# Shaping a minibinder against the toxin RelE

The target is the addiction module toxin RelE from Betaproteobacteria.

Target sequence: MTTSESTPSQRGPYGLLFLPQAWDEWRALDGSIRKALKSLLIKRLVHPHAPGSALKDELAGLYKIKLLRHGIRLTYRVDDGVLVVIVFCVGKREGALAYRITLVRLKQAKAAGNGLALKSASA

Starting binder: QLSDEEAFEILKEHFKSQGLNDSFAKSQLGASGDKSEIVEFYISIGEEAKKLAKSKSSEEDEEEEED

Nothing here is measured in a lab: the structures are computed, and each effect is judged from the predicted interface.

## The third helix and the acidic tail

The first candidate is F41→V + Y42→K + A49→V, all in the binder's third helix. F41 nestles among target L16, F18, W23, W26 and K38, Y42 lies along target strand residues L16 to F18, and A49 meets target P13 and L45. With these changes, predicted affinity falls sharply, and no reliable pose emerges. Losing the aromatic rings probably uncovers a hydrophobic patch, though A49→V may contribute. The starting design remains the baseline.

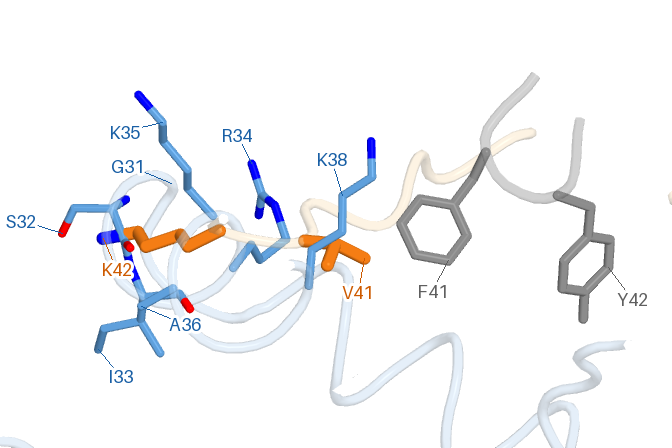
F41→V and Y42→K overlaid on the starting pose near target R34, K35 and K38, with old side chains gray, new ones orange and target residues blue. In every panel, a dashed line is a polar contact in that particular model; the text goes by what most predictions agree on, which may be fewer bonds.

E62→D + D67→N alters the tail, where E62 grazes target K43 and D67 forms salt bridges with target K66 and R73. The target is expected to be bound about as well as by the baseline. Neither new residue holds a contact, so those bridges seem dispensable.

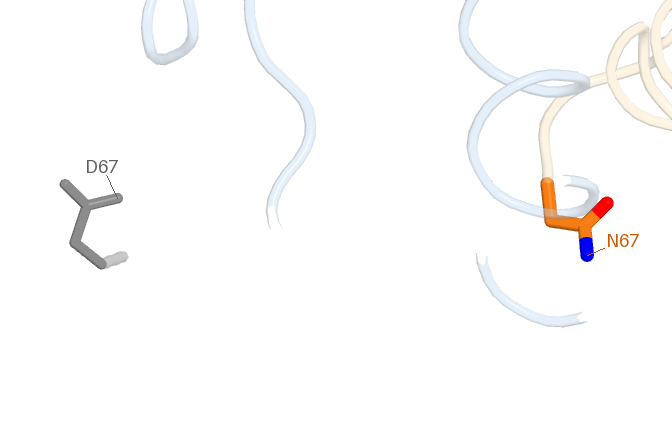
D67→N, with no target residue near enough to draw.

In S27→I + E48→V + E65→D, second-helix S27 brushes target P20 and L116, third-helix E48 rests on target I42, and tail E65 skims target K66 and L68. This variant is predicted to bind far less avidly than the baseline. Its placement is uncertain, so the contacts cannot say why.

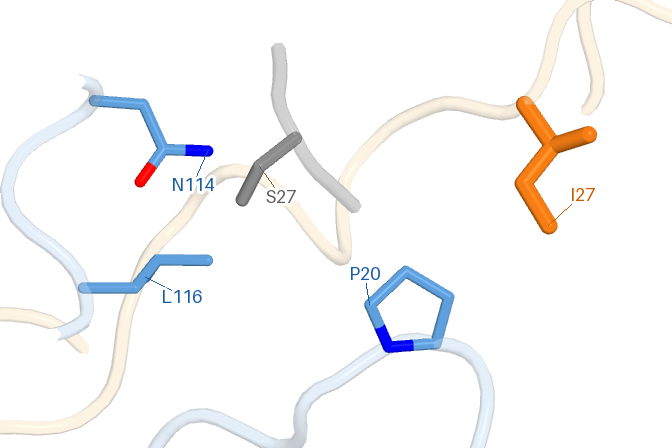
S27→I overlaid on the baseline pose near target P20, N114 and L116.

## Around the target strand and W23

F15→W + F24→M + E63→D changes first-helix F15 and second-helix F24, both against target L17, with F24 also reaching target L116. Tail E63 is free. On this prediction, binding would be little different. W15 keeps target L17, M24 moves to target G115, and D63 pairs with target R44, suggesting a tolerant edge of the interface.

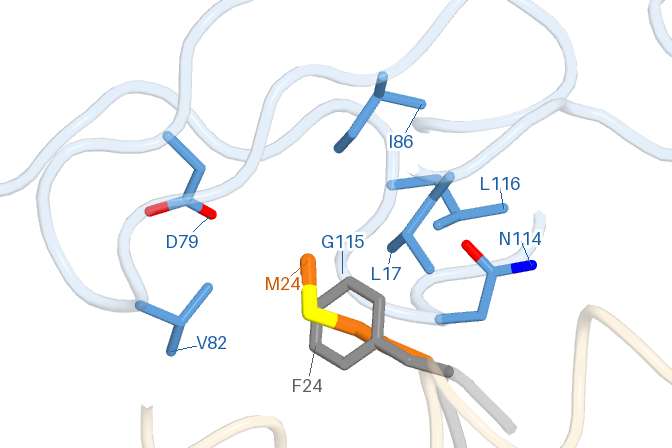
F24→M with target L17, V82, G115 and L116.

Next comes Q18→N + S27→P + A31→L. First-helix Q18 grazes target G15 and V82, S27 brushes target P20 and L116, and second-helix A31 sits against target P20 and W23. The computed verdict is neutral. L31 keeps alanine's partners, N18 and P27 hold none, and the binder shifts. There appears to be room for leucine at 31.

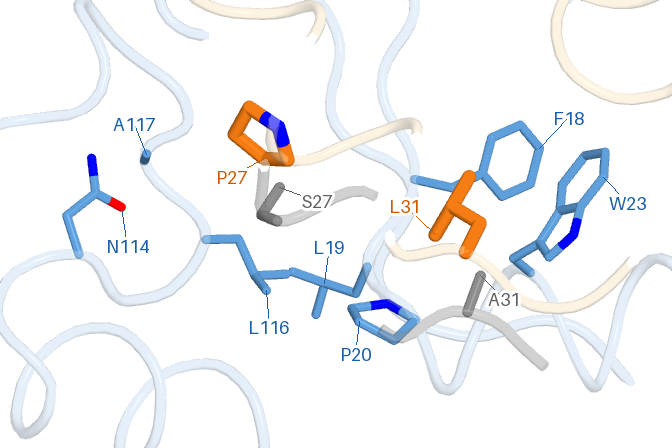
A31→L and S27→P with target F18, P20 and W23.

F24→M + S44→D replaces the ring against target L17 and L116 and a third-helix serine hydrogen-bonded to target K38. Predicted binding is level with the baseline. M24 retains only target L116, while D44 forms a salt bridge with target K38, perhaps just trading one polar contact for another.

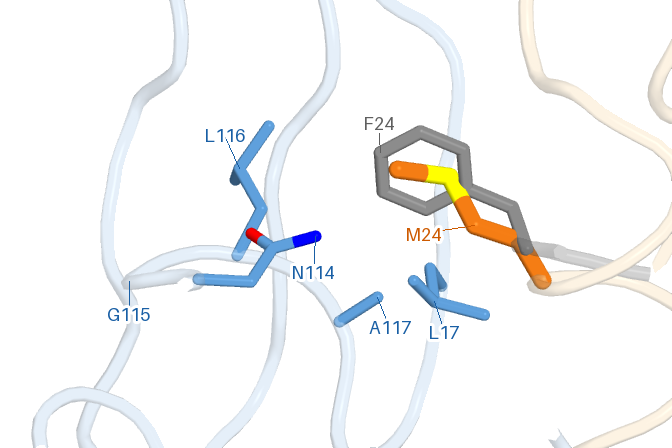
F24→M with target L17, G115 and L116.

F41→K + I45→E + E62→V changes the ring beside target F18, W23 and W26, along with I45, which a turn later contacts target L16, K38, L41, I42 and L45. E62 only grazes target K43. Modelled affinity drops steeply, and no dependable pose remains. The likely cause is the cost of burying charges against a hydrophobic surface.

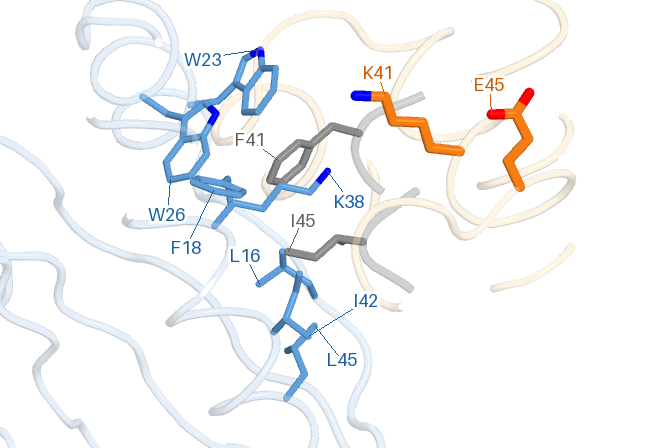
I45→E and F41→K overlaid on the baseline pose near target L16, W23, W26 and I42.

Q28→M + I38→L + F41→D alters that ring again, plus third-helix I38, which touches target W23. Second-helix Q28 lies on target L17 and hydrogen-bonds to the backbone of target F18. The target is expected to be bound less well than by the baseline. In a shifted pose, M28 and L38 touch target W23, and D41 pairs with target R34 and K38. Salt bridges apparently cannot replace the lost aromatic packing and backbone bond.

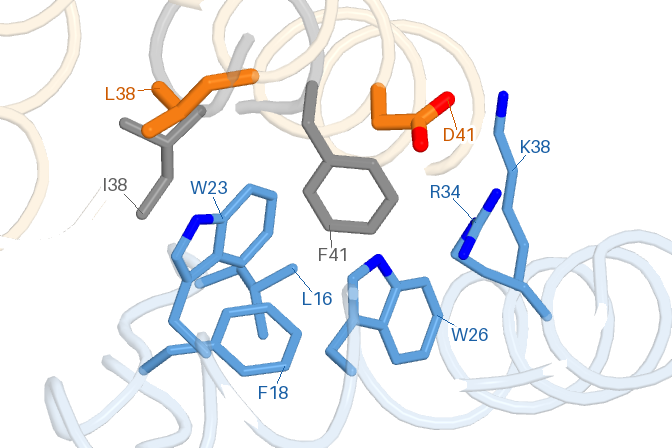
F41→D and I38→L with target W23, R34 and K38.

A31→L + K54→E + S57→G revisits the alanine against target P20 and W23. K54, in the third helix, and S57, just beyond it, have no lasting partners. This variant is predicted to bind more avidly, and it becomes the baseline. L31 covers target P20 and W23, the backbone bond from binder S32 moves from target D24 to W23, and E54 and G57 stay free. Fuller packing by leucine is plausible, but A31→L brought no gain in different company, so the credit is uncertain.

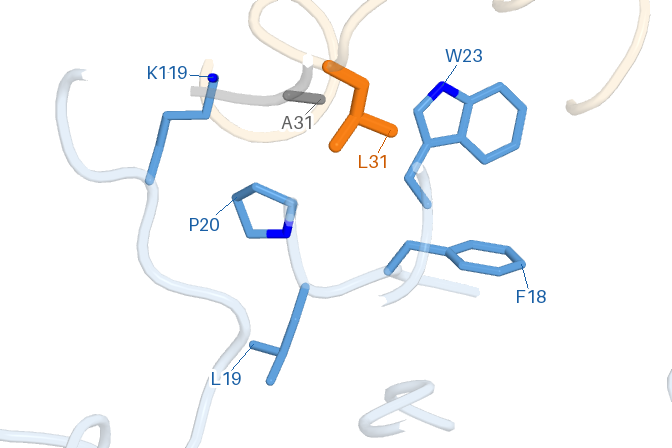
A31→L with target F18, P20 and W23.

## The connecting loop and the rim near target K38

S32→Y + Y42→V + G57→W changes loop residue S32, hydrogen-bonded to target W23, D24 and R27, along with Y42, against target L16, and the free G57. On this prediction, binding would be much weaker. The binder shifts: Y32 reaches target F18, P20 and W23, while L31 loses target W23. V42 still meets target L16, and W57 stays unengaged. Tyrosine may crowd out L31, and valine may underfill position 42.

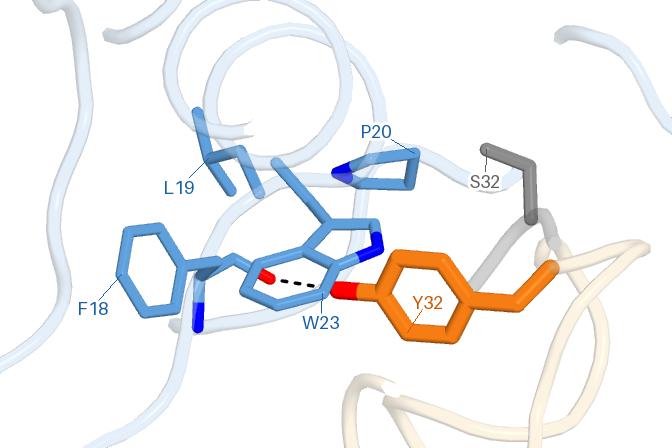
S32→Y with target F18, P20 and W23.

In S44→W + E48→W + E63→T, both S44 and E48 make polar contacts with target K38, E48 also leans on target I42, and E63 is free. The computed verdict is strongly unfavorable, with no trustworthy pose. Tryptophans a turn apart may be too bulky for this partly polar rim.

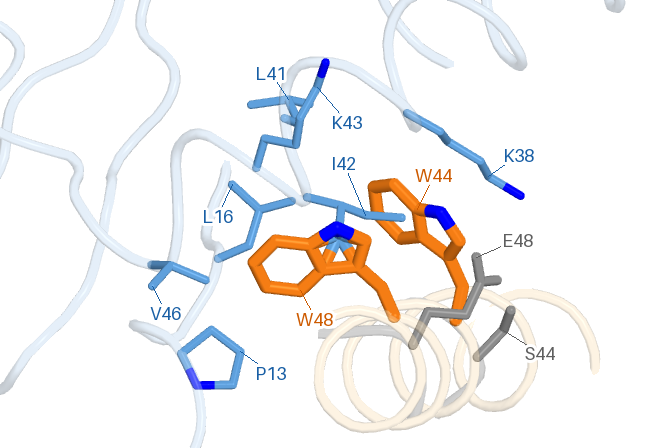
E48→W and S44→W with target K38, I42 and K43.

L31→E + I38→V + E60→I replaces the leucine on target P20 and W23, the isoleucine on target W23 and a free tail residue. Predicted binding falls below the baseline. The pose moves and E31 disengages, although V38 keeps target W23 and I60 finds target K43. A carboxylate probably suits the proline and indole surface poorly.

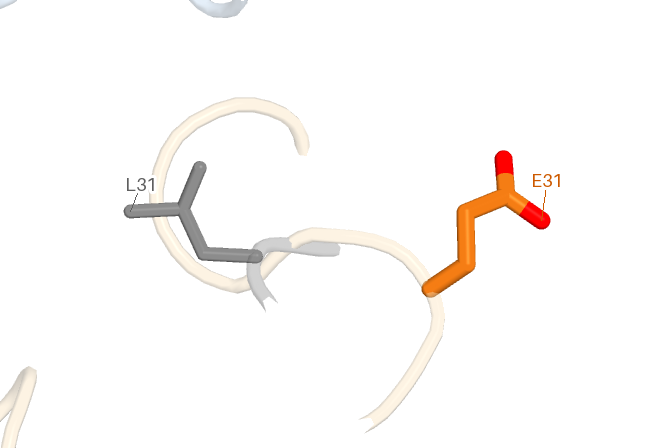
L31→E, with no target residue near enough to draw.

G33→K + E48→R changes a loop glycine that skims target R27 and the glutamate contacting target K38 and I42. Predicted affinity rises, and both changes are carried forward. R48 keeps target I42 and hydrogen-bonds to target S39, despite the like charge of target K38 nearby. K33 has no stable partner, but L31 gains target F18. Arginine's reach may explain the gain, though a reshaped loop could also contribute.

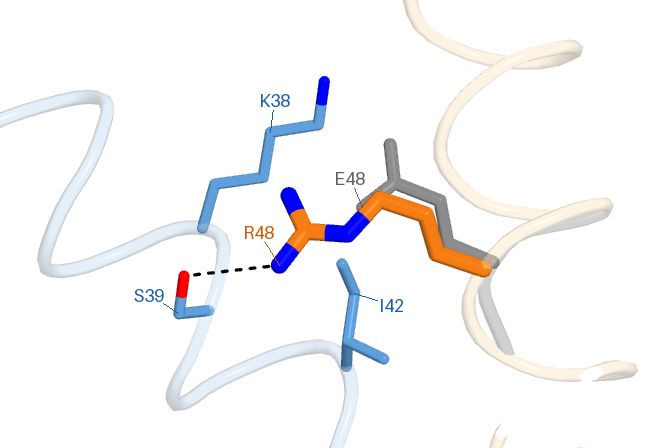
E48→R with target K38, S39 and I42.

## Along the strand from target L16 to F18

In Q28→S + S32→N + K50→G, Q28 holds target L17 and the F18 backbone, S32 now rests on target W23, and third-helix K50 grazes target P13. The target is expected to be bound far less well than by the baseline. S28 scarcely reaches target L17, N32 hydrogen-bonds to target W23 and R27, and G50 remains marginal. Serine seems too short for the backbone bond, and glycine may loosen the helix.

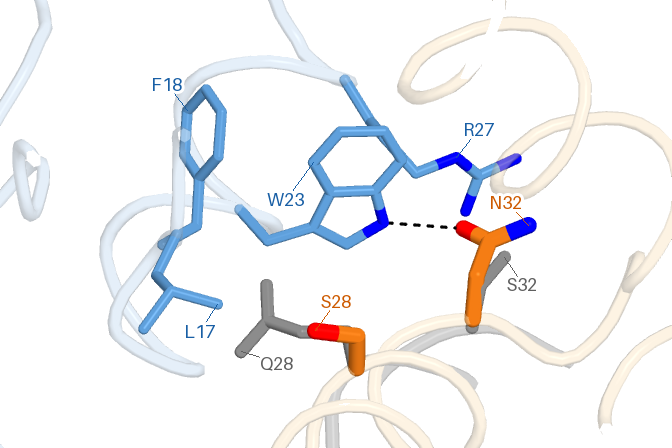
S32→N and Q28→S with target L17, F18, W23 and R27.

Q28→L + L31→M + S58→P changes the same glutamine, the leucine on target F18, P20 and W23, and a free tail serine. This variant is predicted to bind far less avidly than the baseline. The binder shifts, M31 keeps only target P20 and W23, and L28 and P58 hold nothing. Leucine cannot supply glutamine's hydrogen bond, which may be the main loss.

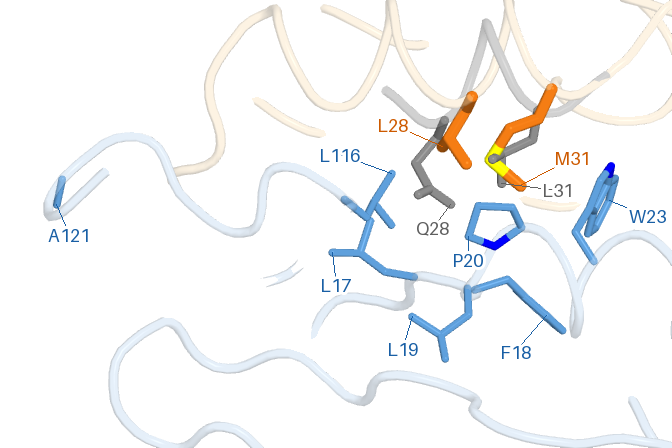
L31→M and Q28→L with target L17, F18, P20 and W23.

Q28→V + S32→I + R48→E alters that glutamine again, the serine on target W23, and the arginine on target S39 and I42. On this prediction, binding would be much weaker. In a shifted pose, V28 only brushes the strand, I32 meets target W23 as L31 loses it, and E48 regains its bridge to target K38. Every replacement of Q28 has lost the backbone bond and fared worse, suggesting that the bond matters, though none was made alone.

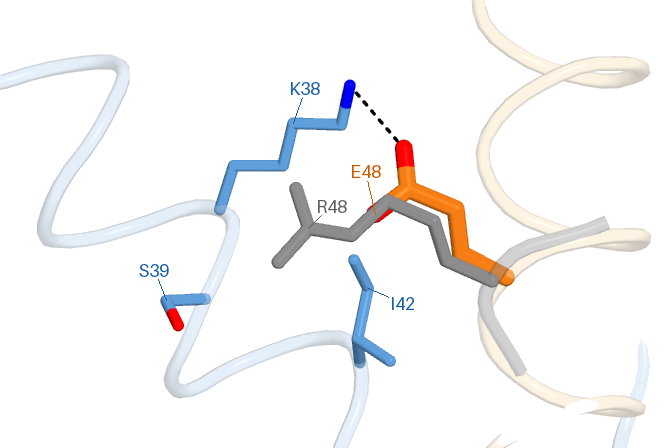
R48→E with target K38, S39 and I42.

In F24→M + S36→T + E47→L, F24 now touches target L17 and L118, while third-helix S36 and E47 lack lasting partners. The computed verdict is favorable, making this the new baseline. M24 lies against target L17 and V82, and T36 and L47 remain free. Earlier candidates with F24→M were neutral, so methionine may fit better in this background, or the other changes may act indirectly through the helix.

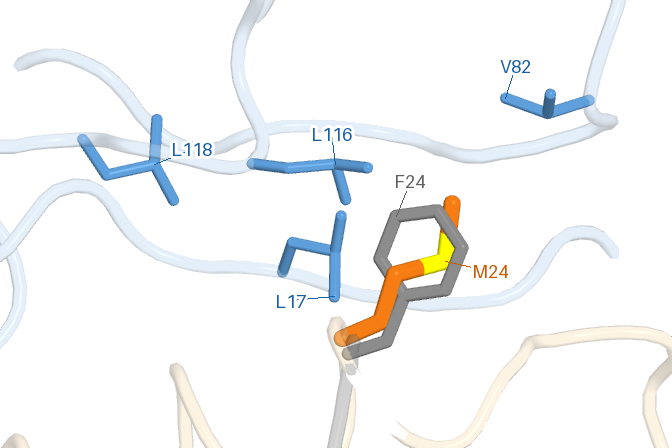
F24→M with target L17, V82, L116 and L118.

K16→A + Y42→F + K50→R changes a free first-helix lysine, the tyrosine that lies on target L16 and hydrogen-bonds to its backbone, and the lysine grazing target P13. Predicted binding is level with the baseline, which is retained. The pose shifts, with F42 against target L16 and F18, A16 free and R50 still marginal. The ring at 42 seems to matter more than its hydroxyl.

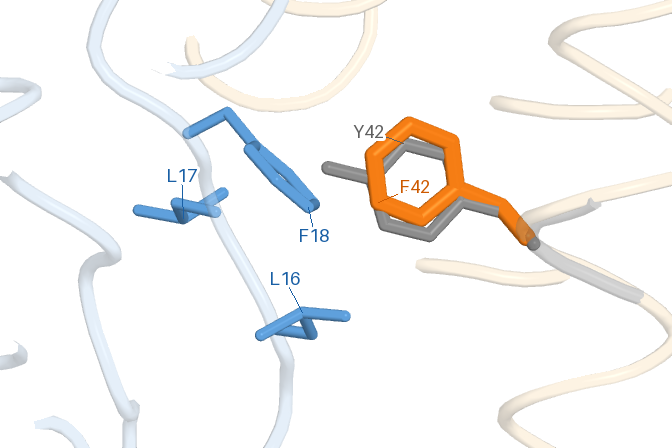
Y42→F with target L16, L17 and F18.

## The whole interface

The best design carries F24→M + A31→L + G33→K + S36→T + E47→L + E48→R + K54→E + S57→G. It has a confidently modelled interface and is predicted to bind far better than the start.

Final binder: QLSDEEAFEILKEHFKSQGLNDSMAKSQLGLSKDKTEIVEFYISIGLRAKKLAESKGSEEDEEEEED

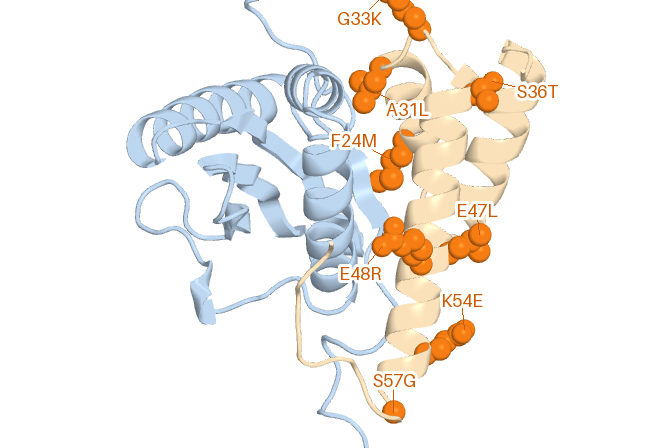
The final complex, with the target pale blue, the binder pale orange and side chains that differ from the start as orange spheres.

The predictions favor a hydrophobic core on the binder's third helix: F41 among target L16, F18, W23 and W26, an aromatic ring at 42, and I45 against target L16 and I42. Binder A49, L52 and A53 extend this surface toward target L45 and V46. On the second helix, the predictions favor glutamine at 28 for the target F18 backbone and a nonpolar residue such as leucine at 31 over target P20 and W23. The rim appears to suit a small polar residue at 44 and a long charged one at 48, with arginine in the best design. Position 24 accepts methionine or phenylalanine, and the tail's salt bridges seem to add little.

The predictions disfavor charge at 31, 41 or 45, loss of the rings at 41 and 42, replacement of Q28, and bulky residues at 32 or tryptophans at 44 and 48. Because the changes come in groups, each of these preferences remains an inference.